Scientist: The target is the protein slowmo from Drosophila melanogaster. The site combines a largely hydrophobic helix face with neighbouring strands and loops, and the binder is an 82-residue helical minibinder.

Target sequence: MKIWTSEHIFNHPWETVTQAAWRKYPNPMTPSIIGTDVVERRVVDGVLHTHRLVQSKWYFPKWTHALIGTAKTCFASERSTVDPERKQMVLKTNNLTFCRNISVDEVLYYEPHPSDASKTLLKQEATVTVFGVPLSHYMEDLLTSTISTNAGKGRQGLEWVIGLINTEVKGIARGTDELLHNTRRSIDEVTESARKSMDEISAQAAKAAKAMHIT

Starting binder: MTDDERARRFLRYLRRSEESRRQAAEFFEWVLEIFGDDEELREALEELLRMLDEGEDLDERLFVRMLRLLLRFMRRLFGFNF

Predicted starting complex, target first:
Amino acid sequence: MKIWTSEHIFNHPWETVTQAAWRKYPNPMTPSIIGTDVVERRVVDGVLHTHRLVQSKWYFPKWTHALIGTAKTCFASERSTVDPERKQMVLKTNNLTFCRNISVDEVLYYEPHPSDASKTLLKQEATVTVFGVPLSHYMEDLLTSTISTNAGKGRQGLEWVIGLINTEVKGIARGTDELLHNTRRSIDEVTESARKSMDEISAQAAKAAKAMHIT
Amino acid sequence: MTDDERARRFLRYLRRSEESRRQAAEFFEWVLEIFGDDEELREALEELLRMLDEGEDLDERLFVRMLRLLLRFMRRLFGFNF
């Protein structure tokens, strides 16, 4: 078992960062993550609980570099809470693919920076466990190093989405009451479109899980 | 640490003993069981297994290059960018 921890400061308010975290996938900085599917969402005591599946698709390099190799599809479970009173967002992610030998459990905490409410503090913790295979410690080191290397890409993806949100806000500030109505309508449309896309992804995830006998 | 450095560490490990070499072969066989449906990856893993059997005649430059590609493949597979 190996534990990796990191902290990062976003120069954006908590409300903006948490909106970006919802819209994070897909983004051009993490092209392998092709979508998410909301399996369940509920509000309990003013806290929003969401369970979503994260789908990634990986193209393996060819030894000759001539063509893109066969694609592999991987799935992860993400369980999140958004508590607006505490201004805390927590995301807990675990791999569904390869879980018989490999467990990668990640927790992300998003809170306002304690000394500057215009900023957001991200705390990350990943726990990597490899079991039932030779060289488990070598694999744990490899996977932990991979998480460390890729953490910057995930943060860049979030910054890219924050840029989109800020552009939408600037459009509202320049416009009229009509832009406020369009933003409300766009939120409703994004929610409906996300639901439809997630219904499609959920059907594909269920087929993949059944085919792989995931327990 | 780079995948080249990781591959060279792996090579040093497997050269320490016959037991280390057996564990390396079992590790490649495990990777083959999981990912062997890709024909190119299967061929690469089978070549890595064959090179382990060569012992002192092992082409270390080729082995490190092949192992580096395998490690990059495995890192992509488990690299969650959350």

Colleague: Every structure and outcome here is computed, and none has been confirmed by experiment. Each variant is built on and compared with the best design so far, the template.

Scientist: What do R6H and A7F do together? In the binder's first helix, Arg6 contacts target Leu142 and hydrogen-bonds to Ser145 and the Tyr138 backbone, while Ala7 only grazes Tyr138.

Colleague: That variant ranks far worse and cannot be placed reliably on the target. Lost arginine hydrogen bonds or crowding by phenylalanine could be responsible.

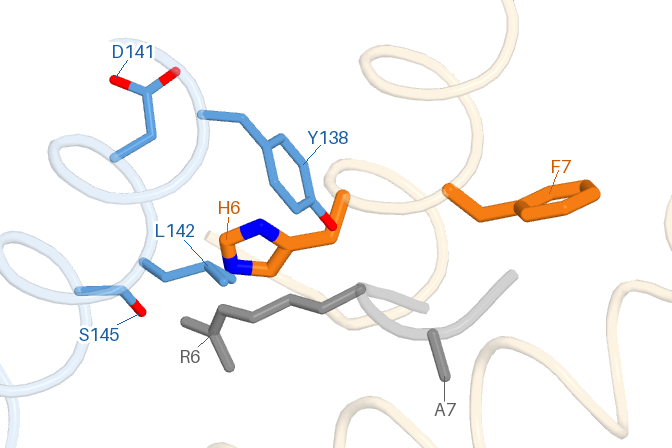
R6H and A7F, with old side chains in gray, new ones in orange, and target Tyr138, Asp141, Leu142 and Ser145 in blue. Throughout, dashed lines are the polar contacts of just the one model drawn; the discussion ignores those that don't recur across predictions.

Scientist: And E40D? Binder Glu40, in the third helix, forms a salt bridge with target Lys62.

Colleague: It is predicted to impair binding severely, leaving no trustworthy pose. Aspartate keeps the charge but is one carbon shorter, so it may not reach the lysine.

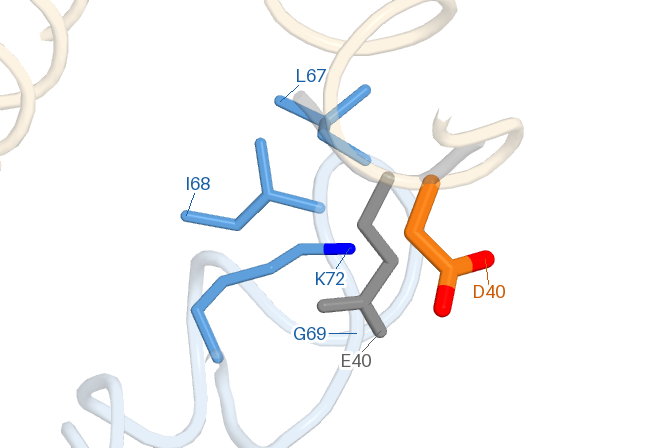
E40D, with the old binder laid onto the new pose, shown with target Leu67, Ile68, Gly69 and Lys72.

Scientist: How about R6L with R76Y? Binder Arg6 meets the target helix as before, and Arg76, in the fourth helix, lies against target Trp58 and makes a backbone hydrogen bond with it.

Colleague: This is expected to be a much weaker binder, with its placement uncertain. Leucine cannot reproduce arginine's side-chain hydrogen bonds, which may matter, but neither variant isolates Arg6.

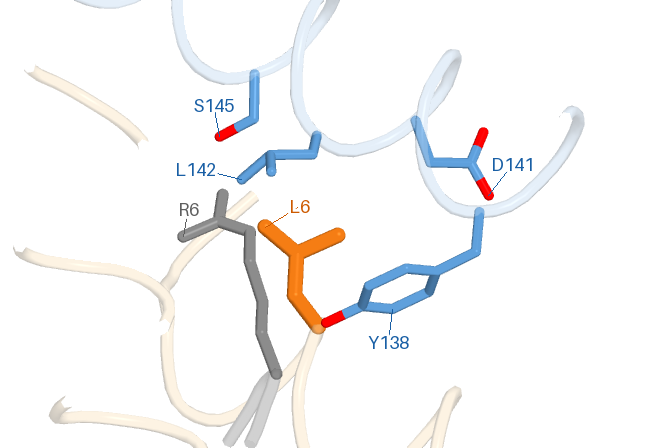
R6L, shown with target Tyr138, Asp141, Leu142 and Ser145.

Scientist: What about A7M alone, at the binder alanine that brushes target Tyr138?

Colleague: It ranks far worse, so the starting design remains the template. There are no dependable contacts to read, though both variants that enlarge Ala7 fare badly, suggesting little room there.

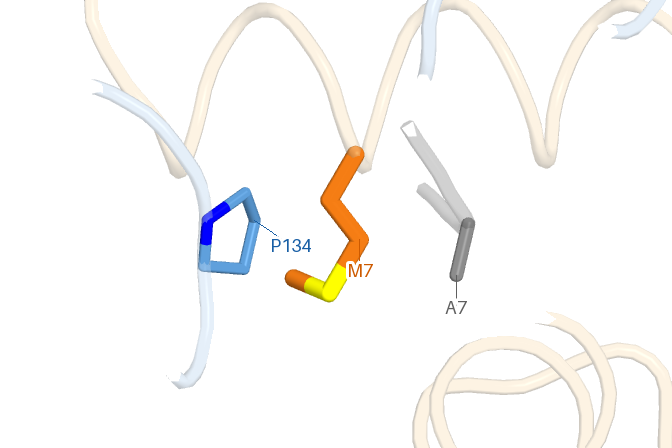
A7M, with the old binder laid onto the new pose, shown with target Pro134.

Scientist: In the binder's fourth helix, Phe73 rests on target Phe60. What happens with F73Q?

Colleague: The variant ranks better and becomes the template. Gln73 hydrogen-bonds to target Trp58, and the pose shifts: binder Tyr13 gains target Tyr138 and binder Gln23 gains Pro134, while Arg6 loses its bond to Tyr138. The benefit may come from the amide's hydrogen bond, the new seating, or both.

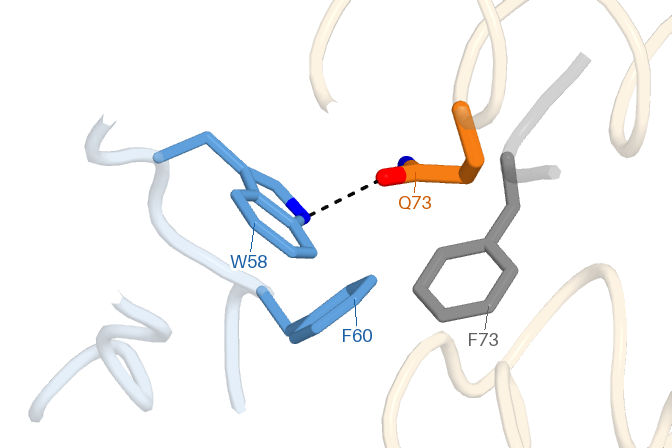
F73Q, shown with target Trp58 and Phe60.

Scientist: What does N81G do? Asn81, in the binder's tail, hydrogen-bonds to target Thr93 and touches Glu106.

Colleague: Predicted binding is essentially unchanged, and the template stays. Gly81 makes a backbone hydrogen bond with Glu106, which perhaps offsets the missing side chain.

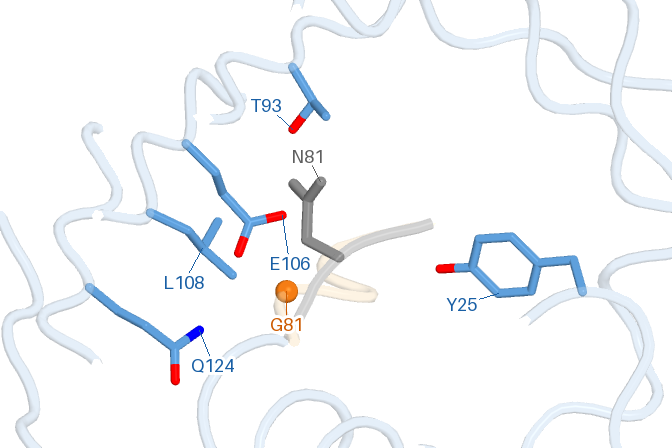
N81G, shown with target Tyr25, Thr93, Glu106 and Leu108.

Scientist: Take F10M with L77I. Phe10, in the binder's first helix, contacts target Leu135 and Tyr138. Leu77, in its fourth, sits against target Trp58, Cys74 and Phe98.

Colleague: Together they are predicted to improve binding, and both carry forward. Each new residue keeps the same partners, while binder Arg76 gains target Ser32 and binder Phe78 gains Asn95. Flexible methionine or differently branched isoleucine may fit these hydrophobic patches more comfortably, but neither can be credited alone.

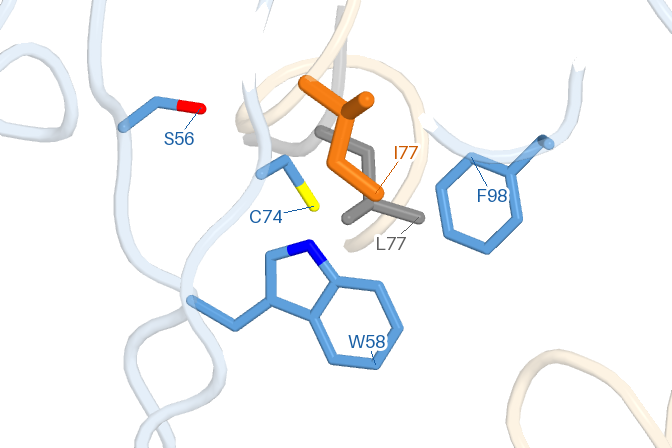
L77I, shown with target Ser56, Trp58, Cys74 and Phe98.

Scientist: And M74F with F82E? Binder Met74, in the fourth helix, touches target Met139, Leu142 and Leu143. The binder's terminal Phe82 lies on target Lys24 and Tyr25, with a backbone hydrogen bond to the lysine.

Colleague: The pair ranks about level with the template and is not kept. Phe74 trades Leu142 for Thr146, and Glu82 makes a salt bridge with Lys24 and a hydrogen bond to Tyr25. Binder Trp30, however, loses its hydrogen bond to target Asn101, so gains and losses may cancel.

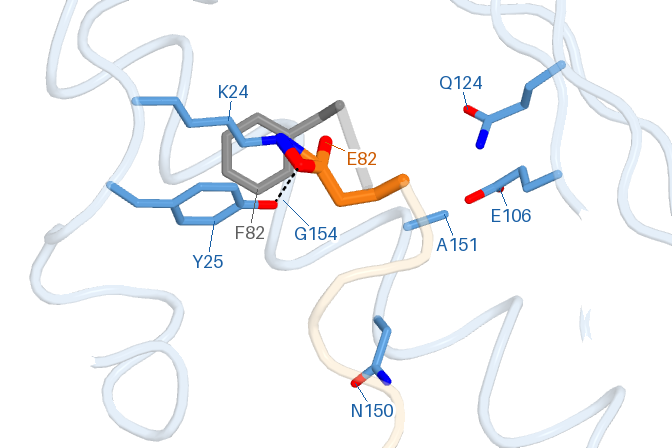
F82E, shown with target Lys24, Tyr25, Glu106, Ala151 and Gly154.

Scientist: What of E33Q with R75L? Glu33, in the binder's second helix, has no lasting target contact. Arg75, in its fourth, touches target Thr146 and makes a backbone hydrogen bond with Asn150.

Colleague: A far weaker binder is expected, so the template holds. Leu75 touches both residues without the hydrogen bond, and Gln33 only skims target Ile214. The pose shifts, taking binder Trp30 off target Asn101 and Met139. Leucine may suit those polar neighbours poorly, although E33Q could also contribute.

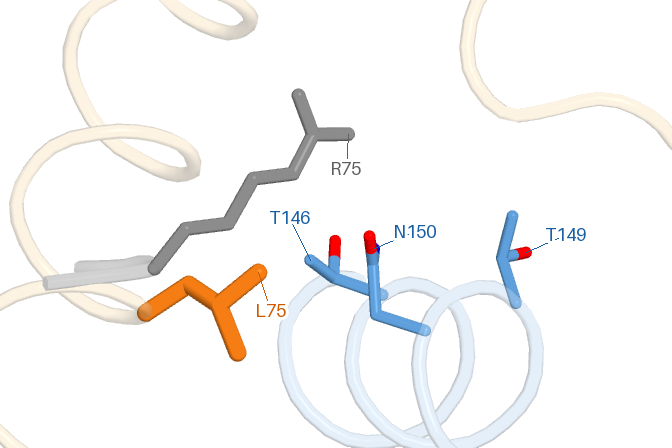
R75L, shown with target Thr146, Thr149 and Asn150.

Scientist: Binder Leu67, in the fourth helix, scarcely reaches target Leu142. How does L67I fare?

Colleague: It ranks better and gives the new template. Ile67 now sits against Leu142, and binder Asn81 picks up target Leu108. Branching nearer the backbone probably puts hydrophobic bulk where Leu142 can meet it.

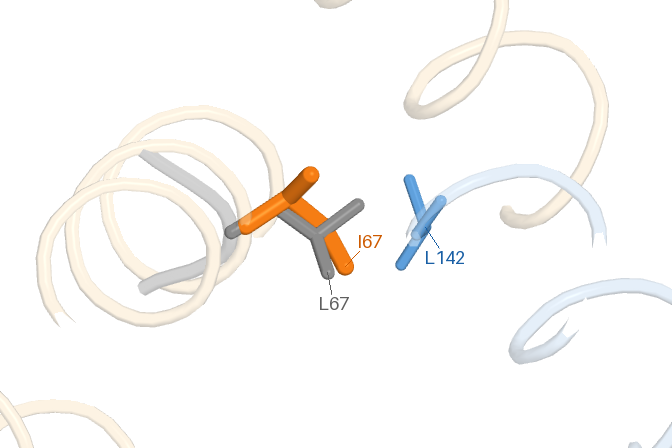
L67I, shown with target Leu142.

Scientist: Consider D38F with L71F. Binder Asp38, in a loop, has no consistent partner, and Leu71, in the fourth helix, contacts target Leu142.

Colleague: The ranking hardly moves, and neither edit is kept. Phe38 reaches target Phe60 and Phe71 stays on Leu142, but the pose shifts and the binder's first helix loses contacts with Tyr138, Leu142 and Ser145. The added rings seem to exchange one set of contacts for another.

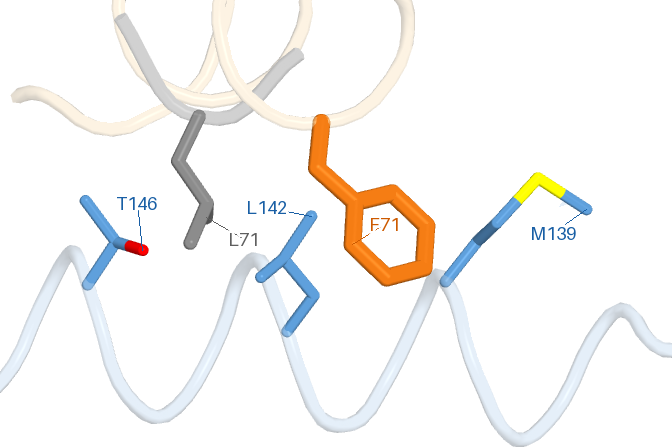
L71F, shown with target Met139, Leu142 and Thr146.

Scientist: What about N81Q, with binder Asn81 now touching target Leu108?

Colleague: Expected binding is about the same, so asparagine stays. The longer Gln81 reaches target Glu106, Ile147 and Asn150 instead. Since glycine is also neutral here, this side chain probably contributes little.

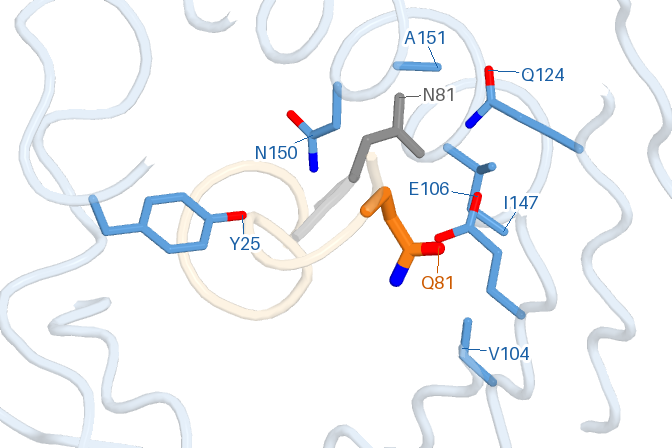
N81Q, shown with target Glu106, Ile147 and Asn150.

Scientist: Binder Asp37, in a loop, forms a salt bridge with target Lys72. What does D37E do?

Colleague: It ranks alongside the template and is not adopted. Glu37 keeps the salt bridge and adds contact with target Phe60, while binder Ile34 loses target Trp58. The loop apparently accommodates either length of acid.

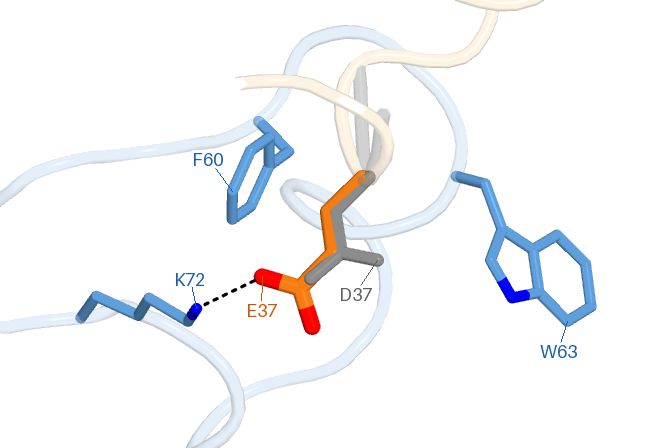
D37E, shown with target Phe60, Trp63 and Lys72.

Scientist: And F35Q? Phe35, in the binder's second helix, leans on target Trp58.

Colleague: That edit is predicted to impair binding and is dropped. Gln35 makes only glancing contact with Trp58, and neighbouring binder Ile34 loses both Trp58 and Phe98. The aromatic ring likely supports a hydrophobic cluster that a polar amide cannot sustain.

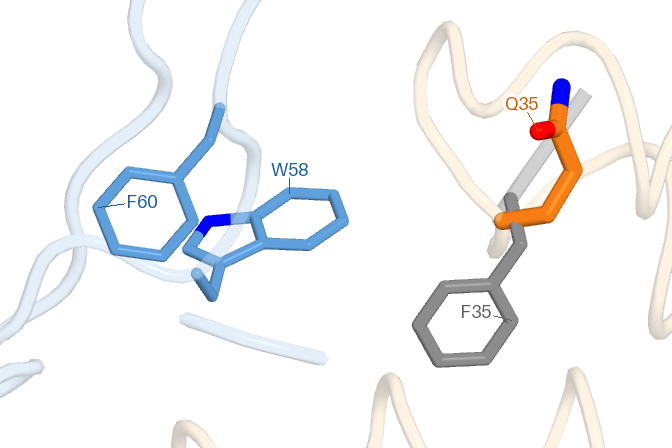
F35Q, shown with target Trp58 and Phe60.

Scientist: Which design is best overall?

Colleague: The one carrying F10M, L67I, F73Q and L77I. It ranks far better than the start, and its interface is predicted with confidence.

Final binder: MTDDERARRMLRYLRRSEESRRQAAEFFEWVLEIFGDDEELREALEELLRMLDEGEDLDERLFVRMIRLLLRQMRRIFGFNF

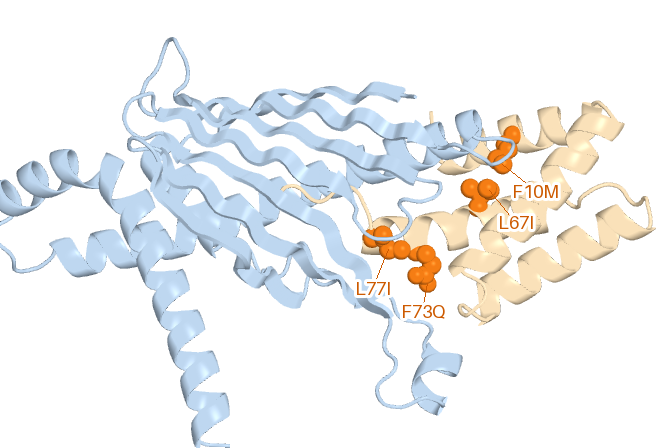
The whole final complex, with the target in pale blue, the binder in pale orange, and side chains that differ from the start as orange spheres.

Scientist: So what does this target want from a binder?

Colleague: The predictions favor hydrophobic cover for two patches. Binder Met10, Tyr13, Phe27, Ile67, Leu71 and Met74 cover target Leu135, Tyr138, Met139 and Leu142. Binder Trp30, Ile34, Phe35, Ile77 and Phe78 cover the region around target Trp58, Phe98 and Ile102. Among polar binder residues, they favor glutamine at 73 to hydrogen-bond with Trp58, accept either acid at 37 opposite Lys72, and possibly prefer arginine at 75.

They argue against making binder Phe35 polar and, at least in the starting design, against enlarging Ala7 or shortening Glu40. Replacing Arg6, Arg75 or Arg76 looks risky, though that evidence comes only from paired edits. Position 81 is tolerant, and variants with extra phenylalanines at 38, 71 or 74 bring no predicted gain.